Mutating a minibinder against a Nostocales helix-turn-helix transcriptional regulator

Target, a helix-turn-helix transcriptional regulator from Nostocales: MTKDQAVVISALEEDLLTLLYRRSLYGLEFVNAIKEASGGTRELGPGSLYPTLARLENNKLVTWRWGDEQIGPRRKYYDITPFGRATLENTWRFRRALLESPVETDSETFNPENESVTRKAQSLPSIIS

Starting binder: QLSDEEFKKIALEKVKKYAPDFEVKDDYTATVKKKVDQEEGNPYYEVIFKSKDGKDSVELYLSADGKLYSLMLTVNGKEYQVYDSYEQ

Predicted complex (target, then binder):
């Protein structure tokens, strides 16, 4: 199955891909990173984490490998794929393009809701998935 | 919907499958707790079997239909993650 254009991703999918942009992570590391980055207010649990990782893998945005542990505990380490990296970068470019959108109108009326329009556009990715 | 006793039975089967060298003895305490993620997600279930002195235990997180999310052992107070994935 080939996809030659960017996939629209959910906010949580974007968060997990962002964490993977520079390094591999296993499950508990995602939880710890999200909690730390949010100042302790977000506690990602296995009921959201693992289904989300499964969707990312199914859409070919991440892969995984068993960790290099000799005996005992084994962990799945997740890596972003080239397609996942491109998808994430396109998402960031889109957000920047929305922020930098011209606001010219025929009436010269400035639009005081530009911030709200941006927030509304950011909430729409959940509708697609 | 699975009962606490069904979760305990499933959890013991997972321990035998993924951590066969760890023995859950008859005098271990057993707890089952339902948890719900802060963010959108399915409920999940924490099952813990713990020795009387608290030094040995196994902790499992299971989905609502009994699939394994994670399995961690504690042996002499030291933690060992045995399974950290979604069971297919």
């Amino acid at each position: 199955m080939t996809k030659d254009q960017a996939v629209v991703i959910s906010a949580l999918e974007e968060d997990l891909l962002t964490l993977l942009y520079r390094r591999s992570l296993y499950g508990l590391e995602f939880v710890n990173a999200i909690k730390e980055a949010s100042g302790g207010t977000r506690e990602l649990g296995p009921g959201s984490l693992y289904p989300t990782l499964a969707r990312l893998e199914n859409n070919k945005l991440v892969t995984w490998r068993w960790g290099d542990e000799q005996i005992g505990p084994r962990r799945k380490y997740y890596d972003i794929t080239p397609f996942g990296r491109a998808t994430l970068e396109n998402t960031w470019r889109f957000r920047r393009a929305l922020l930098e959108s011209p606001v010219e109108t025929d009436s010269e009326t400035f639009n005081p809701e530009n911030e709200s329009v941006t927030r509304k556009a950011q909430s729409l990715p959940s509708i697609i998935s | 919907q699975l009962s606490d006793e069904e979760f305990k039975k499933i959890a013991l089967e997972k321990v035998k499958k993924y951590a066969p060298d760890f023995e859950v003895k008859d005098d271990y305490t057993a707890t089952v707790k339902k948890k719900v993620d802060q963010e959108e997600g399915n409920p999940y279930y924490e099952v813990i079997f713990k020795s009387k002195d608290g030094k040995d235990s196994v902790e499992l997180y299971l989905s609502a239909d009994g699939k394994l999310y994670s399995l961690m052992l504690t042996v002499n107070g030291k933690e060992y993650q045995v399974y950290d994935s979604y069971e297919q």

All structures and outcomes here were computed by a prediction model, and none was measured at the bench.

1. The first design put E39K into the starting binder, whose loop residue E39 formed a salt bridge with the target's R42. The variant showed far poorer predicted binding and was dropped. No reliable bound arrangement emerged. Lysine probably turned an attraction to the arginine into a repulsion.

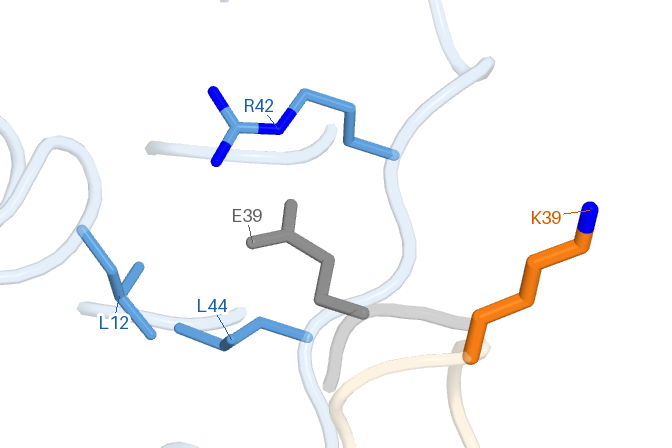
E39K, overlaid on the earlier pose near target L12, R42 and L44, with the old side chain gray, the new one orange and target residues blue. Only one of the repeated predictions is pictured each time, with dashes for its possible hydrogen bonds; only those that persist from model to model count as bonds in the text.

2. S70N and V82T changed binder strands 4 and 5. S70 had no lasting contact, and V82 grazed target P73 and R74. According to the prediction, this variant bound better than the start, and it became the baseline. N70 lay against target Y50, while T82 brushed R75. The longer asparagine may have helped by reaching Y50, though neither mutation was tested alone.

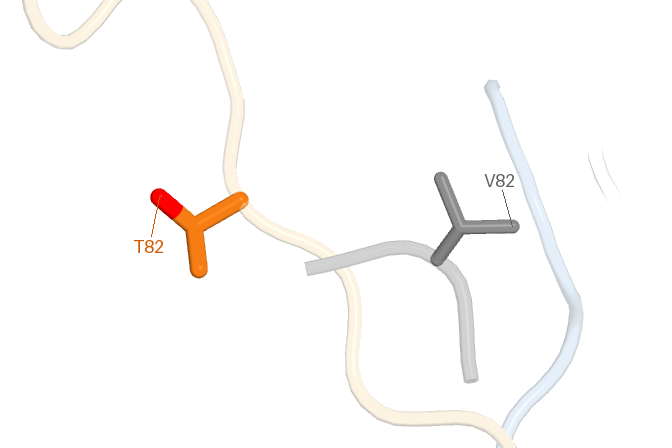
V82T, with the old binder overlaid on the new pose and no target residue near enough to draw.

3. Y69F and Y86F removed two binder hydroxyls. Y69 rested on target P46, Y50 and P51, and Y86 skimmed Y50, L53, W66, K76 and Y78. The modelled association was weaker than the baseline's, so both tyrosines stayed. F69 lost P46, F86 settled against Y50 and A54, and binder N42 lost its backbone hydrogen bond to target G47. Either mutation could have shifted the fit.

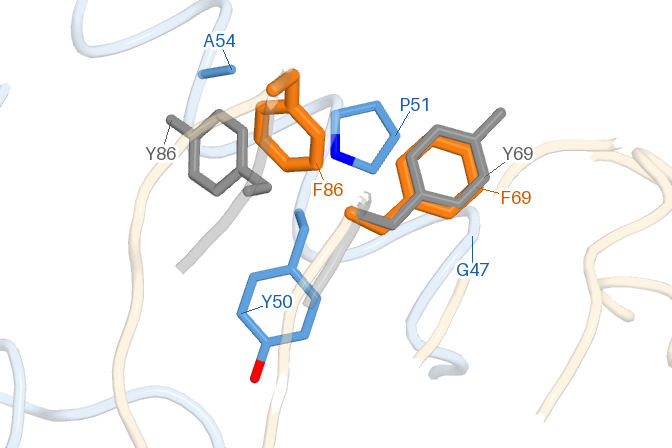
Y86F and Y69F near target G47, Y50, P51 and A54, with the old binder overlaid on the new pose.

4. Y69F was next paired with Y44F, in strand 2, where the binder's tyrosine covered target P46 and G47. Predicted affinity fell, and the pair was discarded. F69 kept the tyrosine's contacts, but F44 no longer reached G47. The hydroxyls may help seat these rings, although Y69F, common to designs 3 and 4, could account for both results.

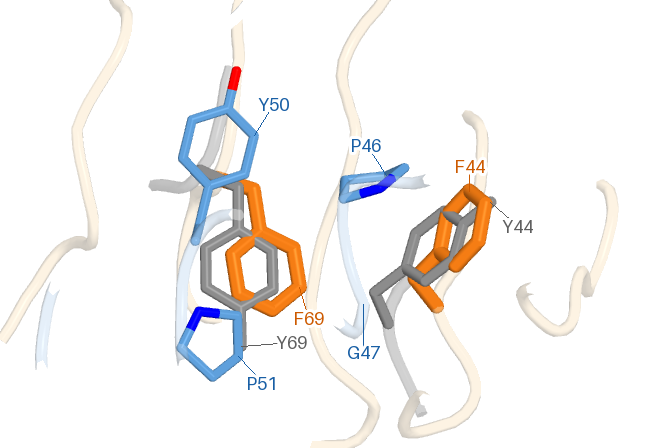
Y69F and Y44F beside target P46, G47, Y50 and P51.

5. E6D shortened a side chain in the binder's first helix that made no consistent target contact. The variant showed essentially unchanged predicted binding, and the baseline stood. D6 was equally uninvolved, as one would expect of a conservative swap away from the interface.

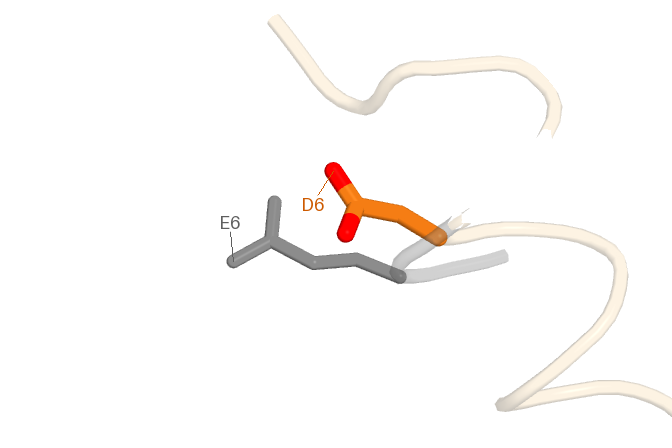
E6D, with no target residue near enough to draw.

6. Y86N replaced the binder loop tyrosine that loosely touched target Y50, L53, W66, K76 and Y78. The model had this variant binding better than the baseline, and it was carried forward. N86 sat against Y50 and hydrogen-bonded to its backbone, while binder D84 gained a backbone-to-backbone bond with target R74. A compact amide apparently made a specific contact where the bulky ring had fitted poorly.

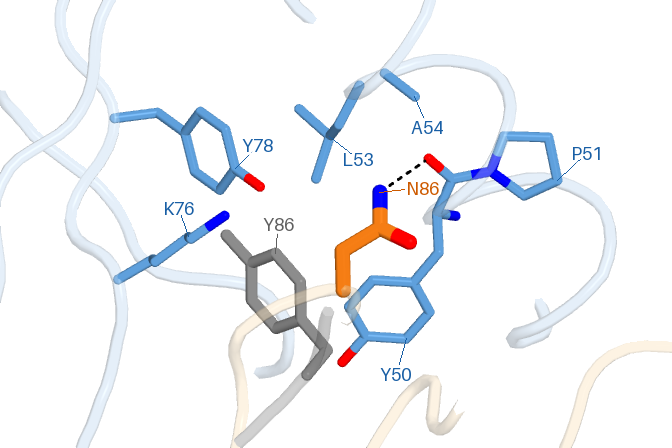
Y86N among target Y50, P51, L53, A54, K76 and Y78.

7. S85D added a charge next door, where binder S85 leaned on target W66 and K76 and bonded to K76 through its backbone. The computed interaction was weaker than in the baseline, so serine stayed. D85 formed a salt bridge with K76 but gave up the serine's contacts, and binder D84 lost its hold on target Y26, L28 and R74. The ion pair probably cost more in local fit than it returned.

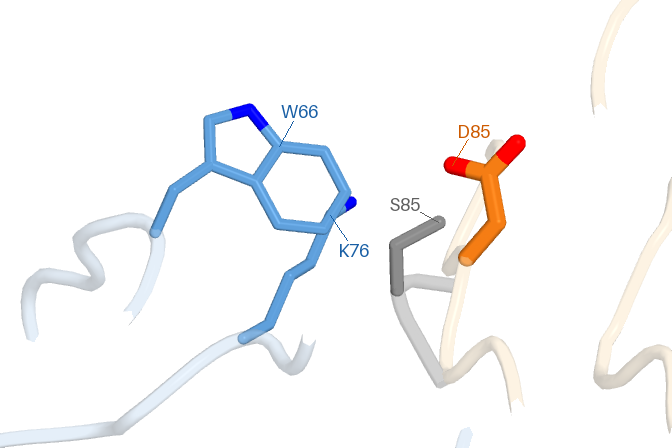
S85D beside target W66 and K76.

8. N42H altered a binder loop residue whose backbone hydrogen-bonded to that of target G47. With histidine there, expected affinity dropped, and the mutation was left behind. H42 kept the bond and added contact with P51, but binder D84 again lost target Y26 and L28. The ring may have nudged the binder enough to loosen that other site.

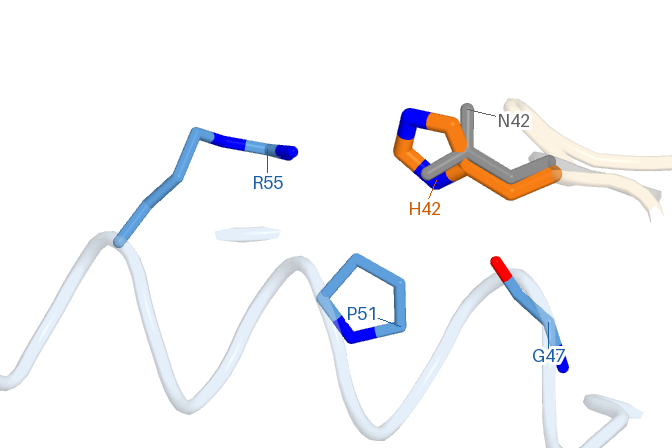
N42H near target G47, P51 and R55.

9. Q38L and Y80R came together. Binder Q38 just reached target T41 and E43, and Y80, in strand 5, had no regular partner on the target. The variant showed much poorer predicted binding and was not kept. Neither new residue engaged the target, and binder D84 lost contact with target Y26. These small changes do not explain so large a drop.

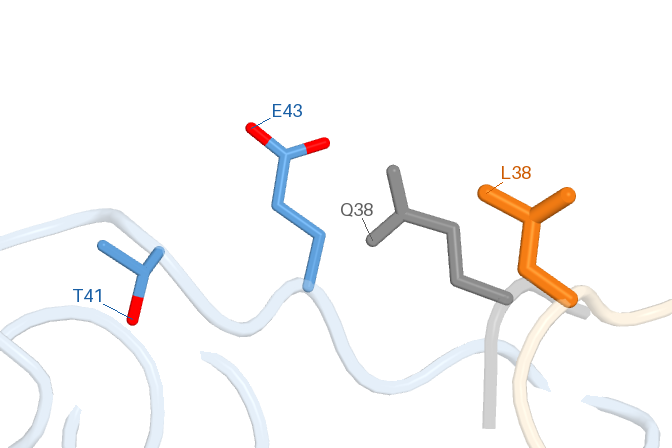
Q38L near target T41 and E43.

10. E40Y and Y69R changed a binder loop residue that brushed target S48 and the ring lying over P46, Y50 and P51. By the prediction, the variant bound far worse than the baseline, which stayed in place. The model could not dock it with confidence. Arginine seems a poor substitute on that uncharged patch, but the added bulk at 40 could also have been responsible.

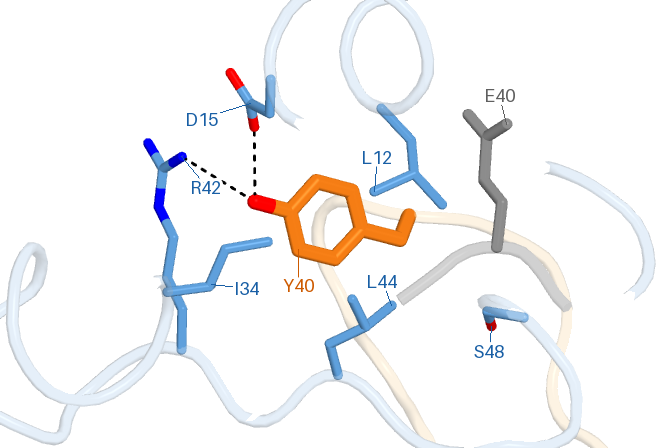
E40Y with target L12, D15, I34, R42, L44 and S48.

11. D37I replaced a binder aspartate that nestled against target G45, G47 and S48, hydrogen-bonding to the G47 and S48 backbone and the S48 side chain. The modelled association was far weaker, and D37 was retained. I37 only grazed E43 and G45. Binder L73 gained target P73, but E39 lost a bond to target S48, and D84 lost Y26 and L28. Backbone NH groups at a helix's start favor an acceptor, which isoleucine's side chain cannot supply, and that likely explains the loss.

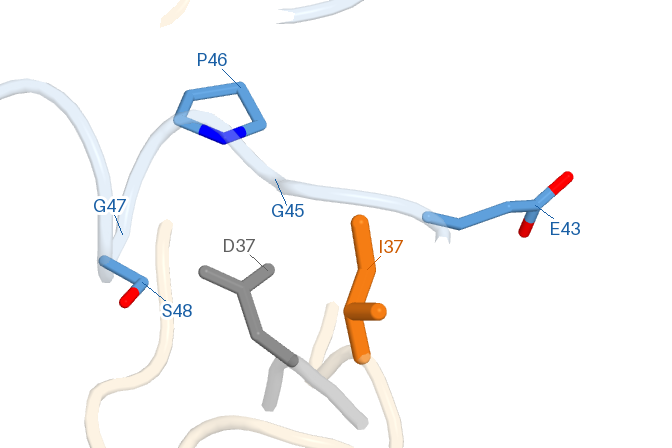
D37I beside target E43, G45, P46, G47 and S48.

12. E59K and S85V were combined. Binder E59, in strand 3, stayed clear of the target, while S85 touched target W66 and K76. Predicted affinity rose sharply, making this the new baseline. V85 lay against W66 and R74 and kept the backbone bond to K76, and binder T82 gained target L28. Valine plausibly suited the tryptophan ring and the arginine's aliphatic stem. K59 made no contact, but a contribution from its charge could not be excluded.

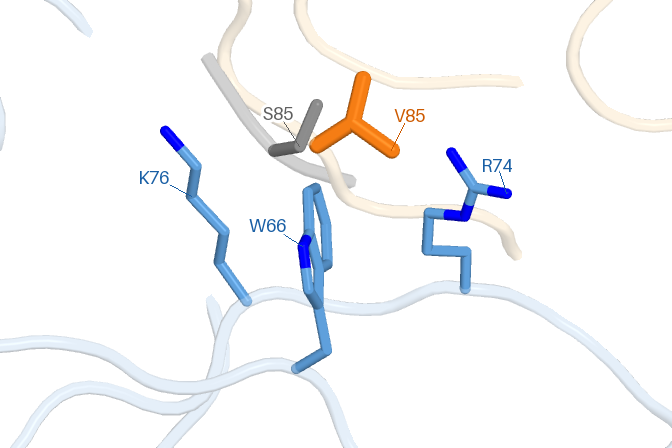
S85V with target W66, R74 and K76.

13. Q81H changed a strand 5 binder residue that rested on target P73. The variant showed about the same computed binding, and glutamine was kept. H81 touched the same proline, suggesting that either side chain offered enough surface.

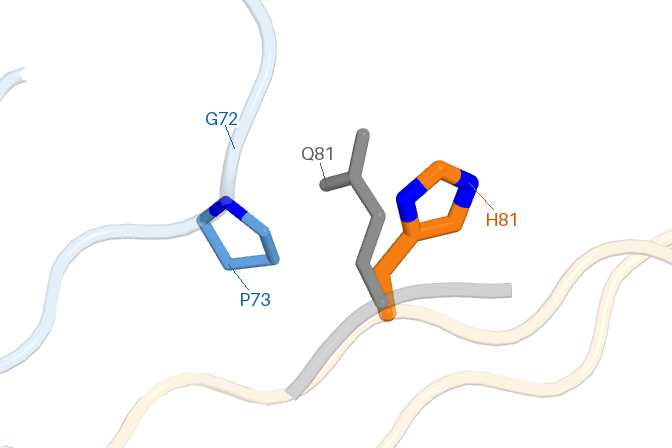
Q81H near target G72 and P73.

14. D37E lengthened the binder acid bonded to target G47 and S48, and Y61F trimmed a strand 3 ring lying on P46. According to the model, the variant bound much like the baseline and did not replace it. E37 kept both bonds to the target backbone but lost the one to the S48 side chain, and F61 still met P46. The backbone bonds and the ring were probably the features that mattered.

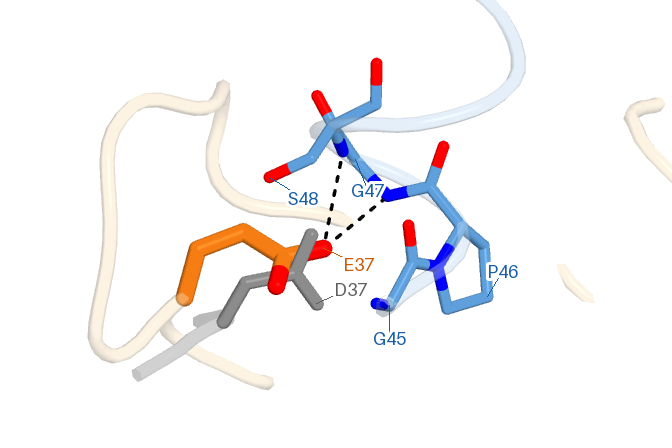
D37E beside target G45, P46, G47 and S48.

15. Q38E and N86L followed. Binder Q38 now had no lasting contact, whereas N86 hydrogen-bonded to target Y78 and the Y50 backbone. The predicted interaction was far weaker than the baseline's, and both were dropped. E38 stayed unengaged. L86 touched Y50, L53 and A54 and kept a backbone bond to K76, but lost the amide's bonds. Binder L73 and Y83 gained contacts, while Y18, T82 and D84 lost some. Losing the amide was the likelier cause, though Q38E was not tested separately.

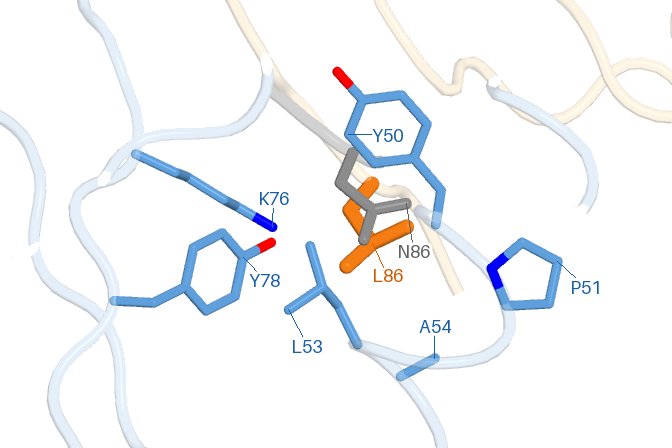
N86L among target Y50, P51, L53, A54, K76 and Y78.

16. Y44M replaced the binder ring covering target P46 and G47. Expected affinity fell, so tyrosine remained. M44 touched the same residues, leaving no obvious explanation in the contacts. A rigid tyrosine may simply fit this surface better than a flexible chain.

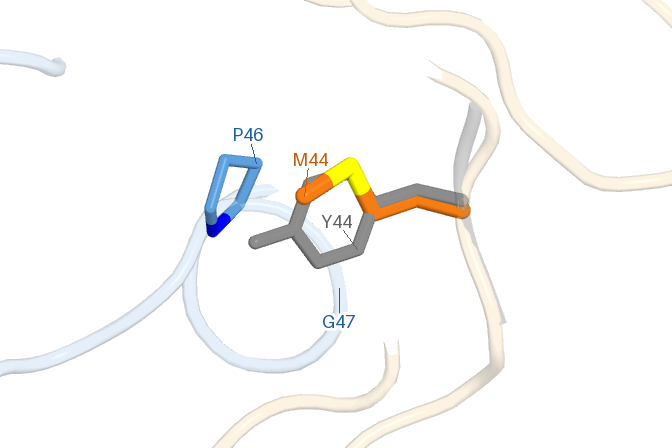
Y44M beside target P46 and G47.

17. E39L and V85L changed the binder's salt-bridge partner for target R42 and the valine against W66 and R74. The variant showed roughly unchanged predicted binding, and the baseline held. L85 reproduced valine's contacts, while L39 merely skimmed E43. Unless the two mutations offset each other, the salt bridge was dispensable, and design 1 suffered mainly from the added positive charge.

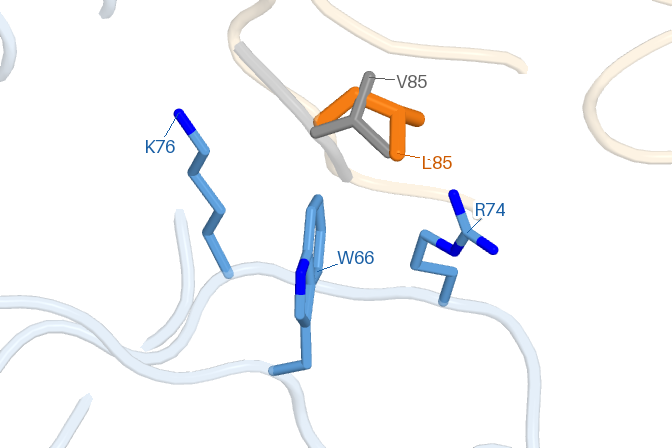
V85L with target W66, R74 and K76.

18. Q88Y enlarged the binder's C-terminal residue, which lightly touched target A54 and K76. The model had it binding worse than the baseline, and it was set aside. Y88 lay on P51 and A54, but binder N86 lost its bond to the target's Y50 backbone, and binder Y18 lost target R74. The ring probably found its place at the expense of more useful contacts.

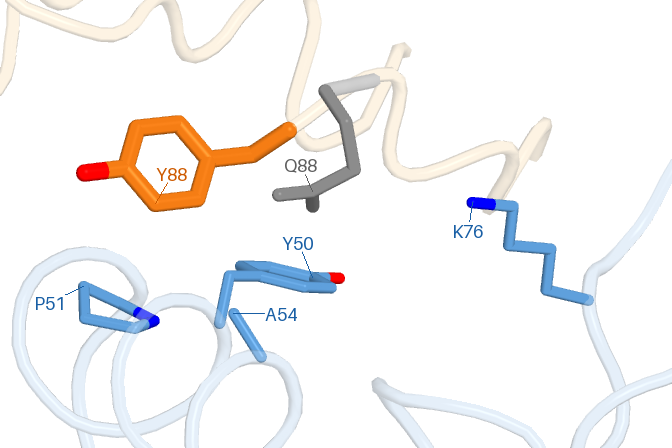
Q88Y near target Y50, P51, A54 and K76.

19. Y83A and D84F changed adjacent residues in binder strand 5. Y83 lay against target P73 and R74. D84 touched Y26, G27 and R75, hydrogen-bonded to Y50 and the L28 backbone, and paired backbones with R74 and K76. The modelled association was far weaker, and neither mutation was kept. A83 held only P73, and F84 shifted to Y50, L53, K76 and Y78 without those hydrogen bonds. Binder L73 gained target P73, but Y18 and T82 lost R74 and L28. Dismantling D84's network probably hurt, though the missing Y83 ring may have too.

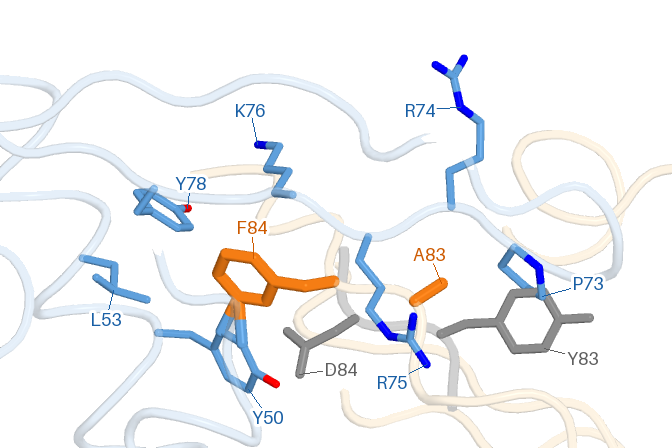
D84F and Y83A with target Y50, L53, P73, R74, R75, K76 and Y78.

The best binder overall was design 12, carrying E59K, S70N, V82T, S85V and Y86N. It was predicted to bind far better than the start, with a confidently modelled interface.

Final binder: QLSDEEFKKIALEKVKKYAPDFEVKDDYTATVKKKVDQEEGNPYYEVIFKSKDGKDSVKLYLSADGKLYNLMLTVNGKEYQTYDVNEQ

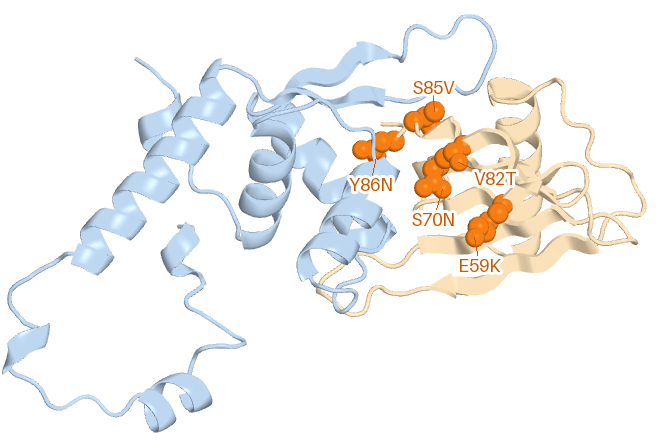
The final complex, with the target pale blue, the binder pale orange and side chains that differ from the start as orange spheres.

The predictions favored a binder gripping two parts of this target. At target G45 to P51, they favored an acid at binder 37 to accept backbone hydrogen bonds, asparagine over histidine at 42, and aromatic rings at 44, 61 and 69 around P46. Tyrosine was the safest choice at 44 and 69, while phenylalanine appeared adequate at 61.

Along target P73 to Y78 and neighboring Y50, they favored binder Y83 against P73 and R74, D84 with its hydrogen-bond network, an aliphatic residue such as valine or leucine at 85 against W66, and a small amide at 86. N70 and T82 helped as a pair, and K59 came only alongside V85.

The predictions argued against lysine at binder 39 facing target R42, aspartate at 85, a bulky ring at 88, and hydrophobic replacements for the hydrogen-bonding side chains at 37, 84 and 86, the last two judged only from double mutants. A new contact was usually a poor trade when it disturbed those around binder D84 or N86.